# Mutating a minibinder against an OmpH family outer membrane protein

The binder covers a mostly helical surface of its target, an OmpH family outer membrane protein from Pseudomonadota. Leucine, isoleucine and methionine side chains make much of this surface hydrophobic, with charged and amide side chains among and around them. The 90-residue minibinder meets it with its second and third helices.

Target sequence: MKVKNILSSIAVVATLVGGGMSLSMADVYAAEAALPAPVIGVVDIQKILADLPVTKEIQKQLEDLRKSFATEVGKYEAELRKADKSLAEAQKKLSETEFAKKRTAFENRIGEVQKIVETRKAQLDKALSGAMEKVNAKVMEAISEVAKSKGLNLVLFPMSVAYSAETLDISKEVSEIVKKTLTNVKIDMSEK

Starting binder sequence: DDDDDFDFVRRARRFLRSFLDAFRDQYRNADDDDKDEIKDIYQILLFEFFFSFDQFFARRGASRDVRRLFKRVFIDVFFEYIDIIADDDD

All structures and outcomes here are computed predictions, with no experiment to confirm them. Each mutant is made from the template, meaning the best design so far, and compared with it. Mutations are always in the binder.

## Mutant 1: Ser52 to Ile, Ile82 to Leu

The binder takes isoleucine in place of Ser52 and leucine in place of Ile82, and predicted binding improves. On helix 2, Ile52 rests against target Met159, which serine only grazes. On helix 3, Leu82 keeps target Leu62 and trades target Glu63 and Arg66 for Gln59. The added nonpolar contact at 52 may help, but neither mutation is tested alone. Both enter the template.

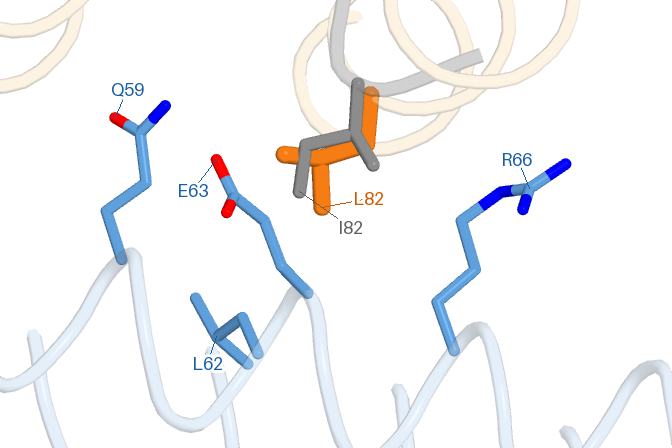
Leucine (orange) in place of Ile82 (gray), with target Gln59, Leu62, Glu63 and Arg66 in blue. In every panel, a dashed line is a polar contact in that particular model; the text counts only contacts that most of the models share.

## Mutant 2: Gln43 to Lys

The mutant with lysine in place of Gln43 is modelled as a severely compromised binder. The helix 2 glutamine hydrogen-bonds to target Thr55 and lies against target Gln59, whereas the mutant has no reliable bound position. A positive charge near target Lys56 may be the trouble. The template stands.

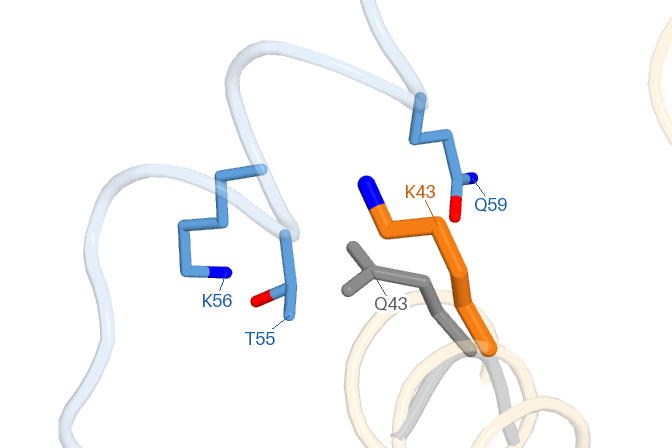
Lysine in place of Gln43, overlaid on the template's pose, with target Thr55, Lys56 and Gln59.

## Mutant 3: Gln43 to Tyr, Ile44 to Gln

The predicted effect of tyrosine in place of Gln43 and glutamine in place of Ile44 is strongly negative. In the template, Ile44 touches target Ala50; the mutant cannot be placed with confidence. Crowding by the ring or loss of a hydrophobic contact could be responsible. Neither mutation is kept.

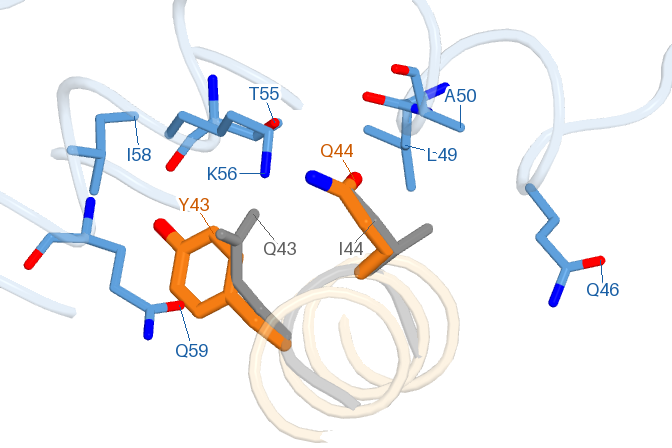
Tyrosine at 43 and glutamine at 44, overlaid on the template's pose, near target Ala50, Thr55 and Gln59.

## Mutant 4: Phe47 to His

The binder receives histidine in place of Phe47, and a large predicted impairment follows. The helix 2 phenylalanine sits among target Leu49, Thr55, Ile58 and Met132. With histidine, no dependable complex emerges, suggesting that a smaller, more polar ring suits this largely hydrophobic pocket poorly. Phe47 stays.

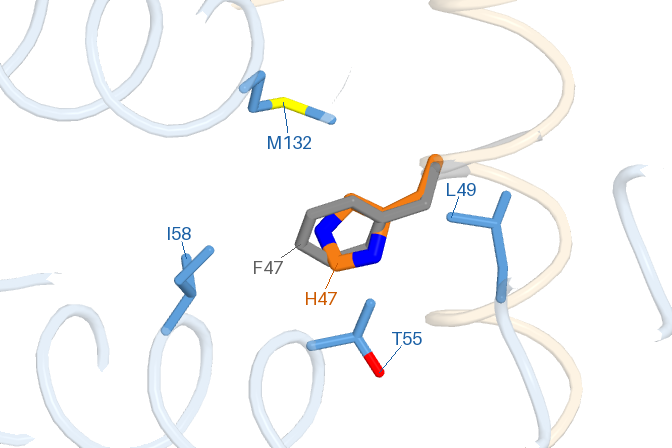
Histidine in place of Phe47, overlaid on the template's pose, with target Leu49, Thr55, Ile58 and Met132.

## Mutant 5: Phe50 to Tyr, Phe51 to Asn

With tyrosine in place of Phe50 and asparagine in place of Phe51, the mutant is predicted to bind far worse and is dropped. Phe50 normally covers target Met132, Glu133 and Asn136, while Phe51 reaches target Ile45, Asn136, Val139, Met140 and Phe157. The mutant's placement is uncertain. Removing the well-surrounded ring at 51 seems the likelier cause, though the hydroxyl at 50 may contribute.

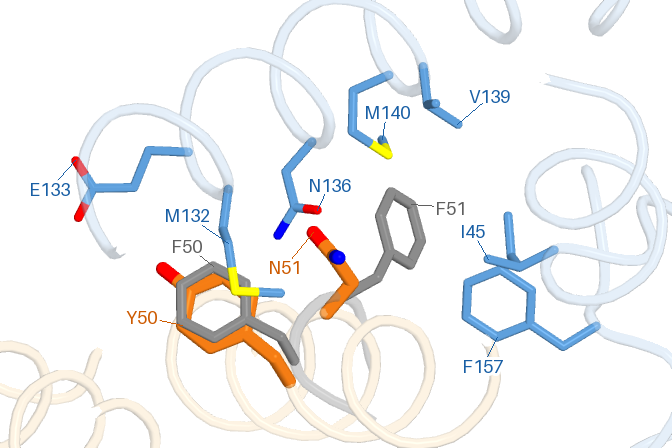
Tyrosine at 50 and asparagine at 51, overlaid on the template's pose, near target Met132, Asn136, Met140 and Phe157.

## Mutant 6: Leu46 to Asp, Gln55 to Ala, Phe79 to Leu

Aspartate in place of Leu46, alanine in place of Gln55 and leucine in place of Phe79 have a strongly negative effect on computed binding. In the template, Leu46 skims target Met132, Gln55 meets target Met140, and Phe79 lies on target Leu124 and Leu128. No convincing pose remains. A charge at 46, beside the hydrophobic interface, could be costly, but the three effects cannot be separated. The template is unchanged.

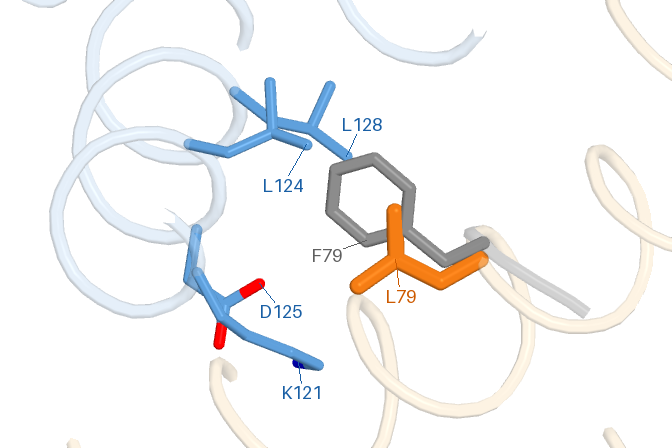
Leucine in place of Phe79, overlaid on the template's pose, with target Lys121, Leu124, Asp125 and Leu128.

## Mutant 7: Phe78 to Leu, Tyr81 to Phe

Helix 3 takes leucine in place of Phe78 and phenylalanine in place of Tyr81, with no net effect on predicted binding. Leu78 retains target Leu62 and Met132 but loses target Leu128. Without the hydroxyl, Phe81 gives up the hydrogen bond to target Gln59, which therefore appears dispensable. Neither mutation is carried forward.

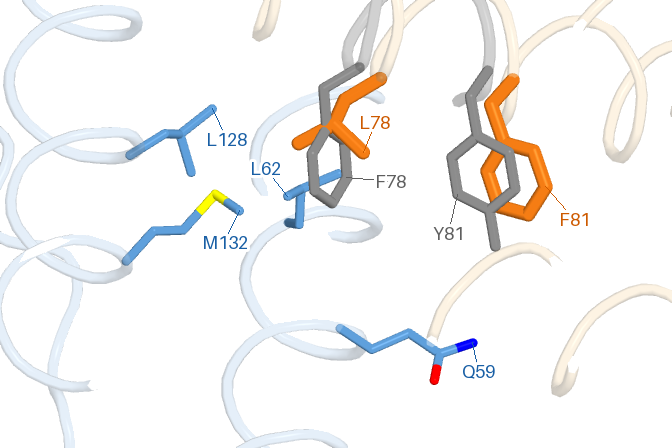
Leucine at 78 and phenylalanine at 81, with target Gln59, Leu62, Leu128 and Met132.

## Mutant 8: Asp40 to Asn, Phe74 to Glu

The mutant with asparagine in place of Asp40 and glutamate in place of Phe74 is modelled as a far poorer binder. Asp40 forms a salt bridge with target Lys56, and Phe74 leans on target Met132. The mutant, which has no trustworthy pose, removes the first charge and introduces another where a ring meets methionine. Either could hurt, and both are discarded.

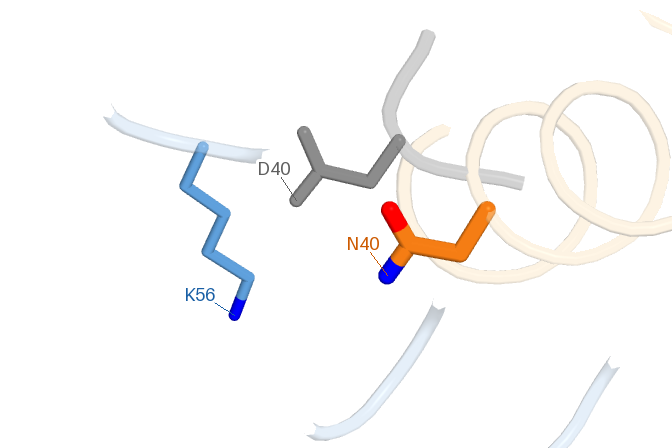
Asparagine in place of Asp40, with target Lys56.

## Mutant 9: Phe79 to Asp

The effect of aspartate in place of Phe79 on predicted binding is neutral. Packing against target Leu124 and Leu128 gives way to a salt bridge with target Lys121, close to the like charge of target Asp125. Gains and losses plausibly cancel on this mixed patch. The template keeps Phe79.

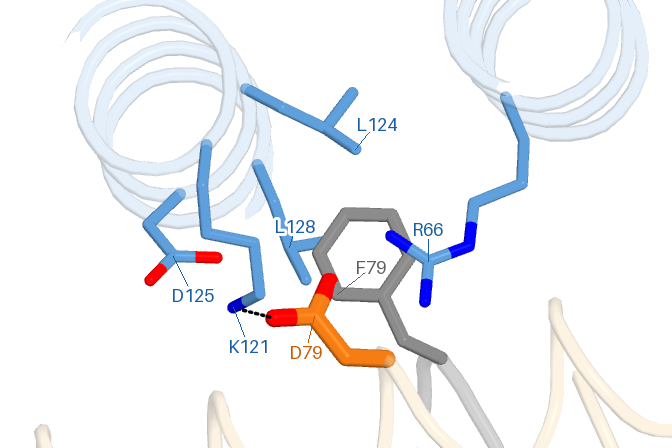
Aspartate in place of Phe79, with target Arg66, Lys121, Leu124, Asp125 and Leu128.

## Mutant 10: Leu45 to Phe

The binder is given phenylalanine in place of Leu45, and predicted binding is enhanced. The helix 2 leucine hardly reaches target Gln46, whereas the ring meets Ile10 and Val13 in the target's N-terminal stretch. Binder Gln26 and Phe53 also pick up target Ile6 and Val17, respectively. The larger side chain may help recruit this extra hydrophobic surface. Phe45 joins the template.

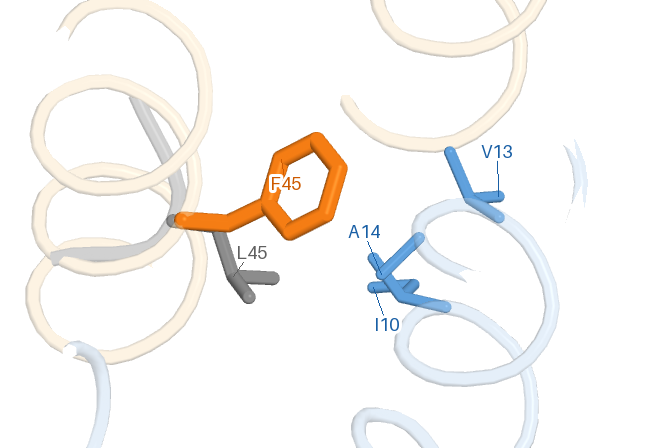
Phenylalanine in place of Leu45, with the old binder overlaid on the new pose, beside target Ile10, Val13 and Ala14.

## Mutant 11: Glu37 to Gln, Glu48 to Ala, Phe50 to Leu

Carrying glutamine in place of Glu37, alanine in place of Glu48 and leucine in place of Phe50, this mutant is a weaker predicted binder. Position 37 has little contact either way, and Ala48 still touches target Gln46. Leu50 holds target Met132 but loses target Glu133 and Asn136, while binder Phe74 leaves that methionine. Thinner packing here may explain the decline. The template stands.

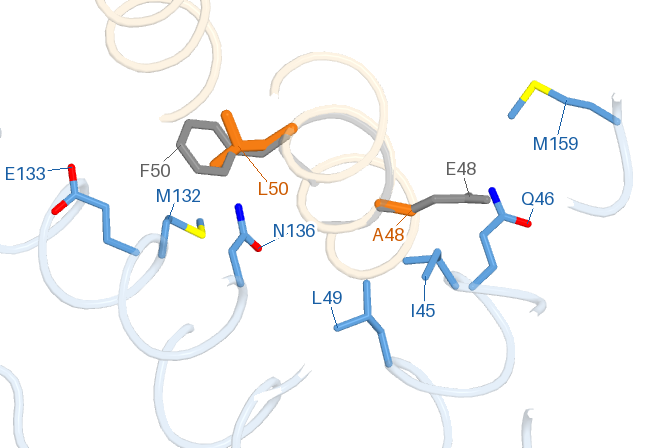
Alanine at 48 and leucine at 50, near target Gln46, Met132, Glu133 and Asn136.

## Mutant 12: Asp54 to Gly, Phe56 to Tyr, Arg60 to Tyr

The computed effect of glycine in place of Asp54 and tyrosines in place of Phe56 and Arg60 is negative. Position 54 loses a glancing contact with target Asn136, and position 56 shifts from target Gly20 to Met21, which binder Tyr60 also brushes. These small changes explain little, though glycine may destabilize helix 2. None is kept.

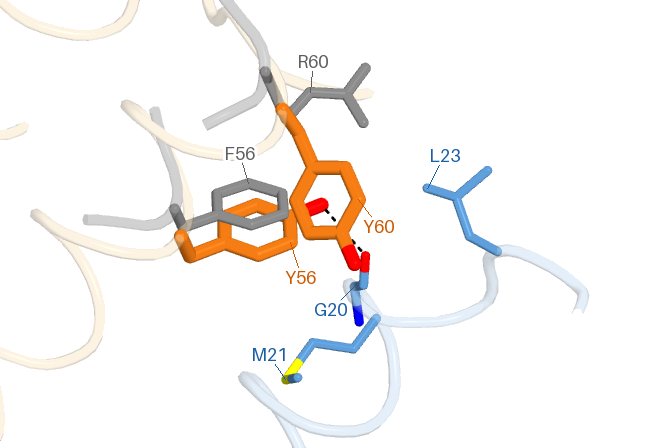
Tyrosines at 56 and 60, with target Gly20, Met21 and Leu23.

## Mutant 13: Phe78 to Leu

The binder takes leucine in place of Phe78, this time alone, and predicted binding is about the same. The ring contacts target Leu62 and Leu128, while leucine contacts target Leu128 and Met132. Either hydrophobic side chain seems adequate for this nonpolar patch. Phe78 remains.

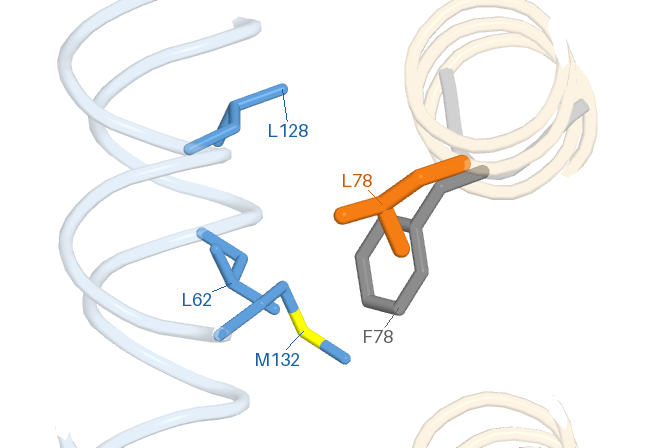
Leucine in place of Phe78, with target Leu62, Leu128 and Met132.

## Mutant 14: Gln43 to Ile, Ile75 to Val

The mutant with isoleucine in place of Gln43 and valine in place of Ile75 is modelled as an improved binder. Ile43 keeps target Gln59 without the hydrogen bond to target Thr55. On helix 3, Val75 keeps target Asp125 but leaves target Leu128 and Ser129. These losses do not explain the gain, but they suggest that lysine at 43 fails for some reason beyond a missing hydrogen bond. Both mutations are adopted.

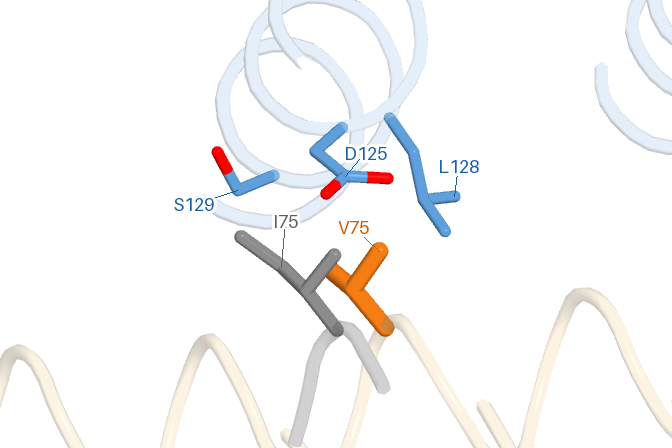
Valine in place of Ile75, with target Asp125, Leu128 and Ser129.

## Mutant 15: Phe45 to Leu, Phe50 to Leu, Arg59 to Gln

Leucines in place of Phe45 and Phe50, with glutamine in place of Arg59, have a negative effect on expected binding. Position 45 moves from target Ile10 to Gln46, Leu50 loses target Glu133, and position 59 has no lasting contact either way. The result agrees with mutants 10 and 11 in favoring rings at 45 and 50, without isolating either. The template is retained.

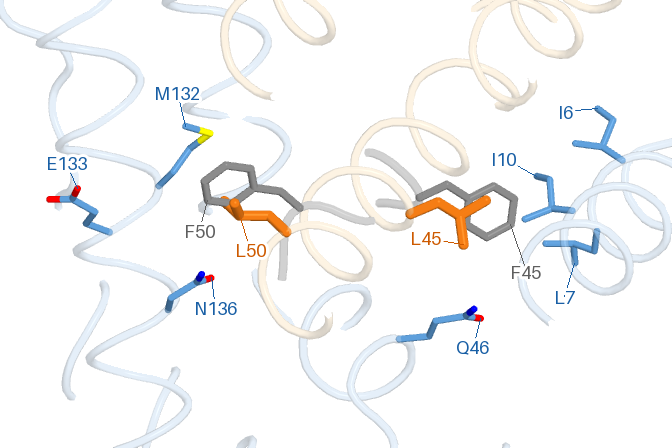
Leucines at 45 and 50, near target Ile10, Gln46, Met132, Glu133 and Asn136.

## Mutant 16: Asp40 to Val, Phe47 to Trp, Glu48 to Ser

The binder receives valine in place of Asp40, tryptophan in place of Phe47 and serine in place of Glu48. Predicted binding improves. Val40 still touches target Lys56, without the salt bridge. Trp47 keeps the pocket contacts and adds a hydrogen bond to target Asn136. Ser48 hydrogen-bonds to target Gln46 and removes a negative charge near target Asp44.

Either new bond, or the relieved repulsion, could help. The dispensable salt bridge also points toward Glu74 as the problem in mutant 8. All three mutations enter the template.

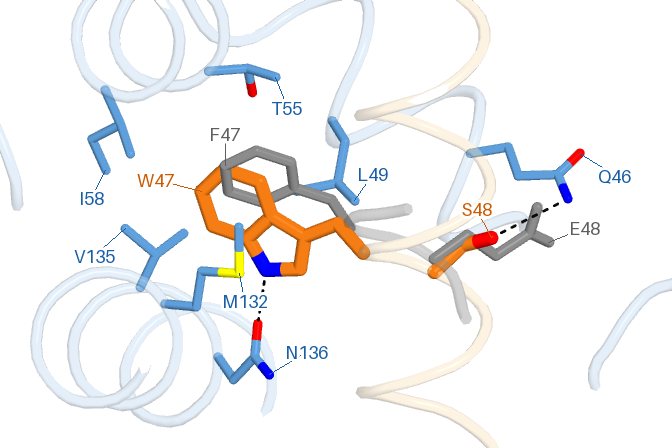
Tryptophan at 47 and serine at 48, near target Gln46, Leu49, Ile58, Met132 and Asn136.

## Mutant 17: Trp47 to Phe, Phe79 to Glu

With phenylalanine in place of Trp47 and glutamate in place of Phe79, the mutant is predicted to bind about as well as the template. Phe47 keeps target Ile58, Met132 and Val135 but loses target Leu49, Thr55 and the bond to Asn136. Position 79 exchanges packing on target Arg66, Phe69, Lys121 and Leu124 for a salt bridge to that lysine and contact with target Leu128, near the like-charged target Asp125. Tryptophan's hydrogen bond appears nonessential, though the mutations may offset each other. Neither is adopted.

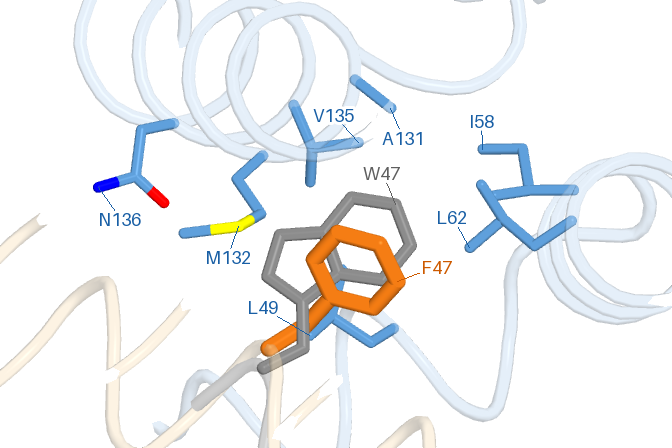
Phenylalanine in place of Trp47, near target Leu49, Ile58, Met132, Val135 and Asn136.

## Mutant 18: Trp47 to Phe, Val66 to Ala, Phe79 to Glu

The predicted effect of phenylalanine in place of Trp47, alanine in place of Val66 and glutamate in place of Phe79 is neutral. Positions 47 and 79 behave as in mutant 17. Position 66, on helix 3, has no persistent target contact with either side chain, which may be why shortening it matters little. The template stands.

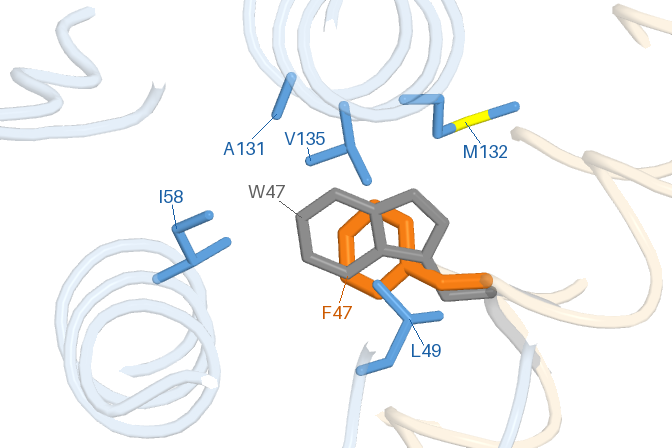
Phenylalanine in place of Trp47, with the old binder overlaid on the new pose, near target Leu49, Ile58, Met132 and Val135.

## The resulting design

The best design is mutant 16, with a confidently modelled interface and far better predicted binding than the start. It carries Val40, Ile43, Phe45, Trp47, Ser48, Ile52, Val75 and Leu82.

Final binder sequence: DDDDDFDFVRRARRFLRSFLDAFRDQYRNADDDDKDEIKVIYIIFLWSFFFIFDQFFARRGASRDVRRLFKRVFVDVFFEYLDIIADDDD

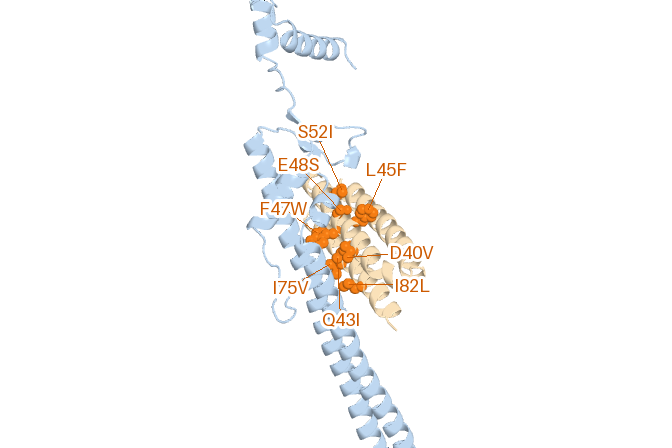
The final complex, with the target pale blue, the binder pale orange and side chains that differ from the start as orange spheres.

## What this target wants

The predictions favor large hydrophobic rings on binder helix 2. Tryptophan or phenylalanine at 47 fits beside target Ile58, Met132 and Val135. Phenylalanine at 50 covers target Met132 and Glu133, and another at 51 reaches target Val139, Met140 and Phe157. Helix 3 extends this core with Phe74 and either phenylalanine or leucine at 78. The evidence for 50, 51 and 74 comes only from combined mutations.

Around the core, the favored combinations put aliphatic side chains at binder positions 40, 43, 52, 75 and 82, and a small, neutral hydrogen-bonding residue at 48. Phenylalanine at 45 helps on its own, although its contacts with the target's N-terminal stretch are absent from the final model. Position 79 accepts a ring or an acid. Binder Lys39, Lys71, Asp83 and Asp89 pair with target Glu63, Glu133, Arg66 and Lys67, respectively, but no mutant tests these salt bridges.

The predictions argue most directly against lysine at 43 and histidine at 47. With less certainty, they also disfavor polar or charged replacements for the binder's hydrophobic residues at 44, 46, 51 and 74, and leucine at 50.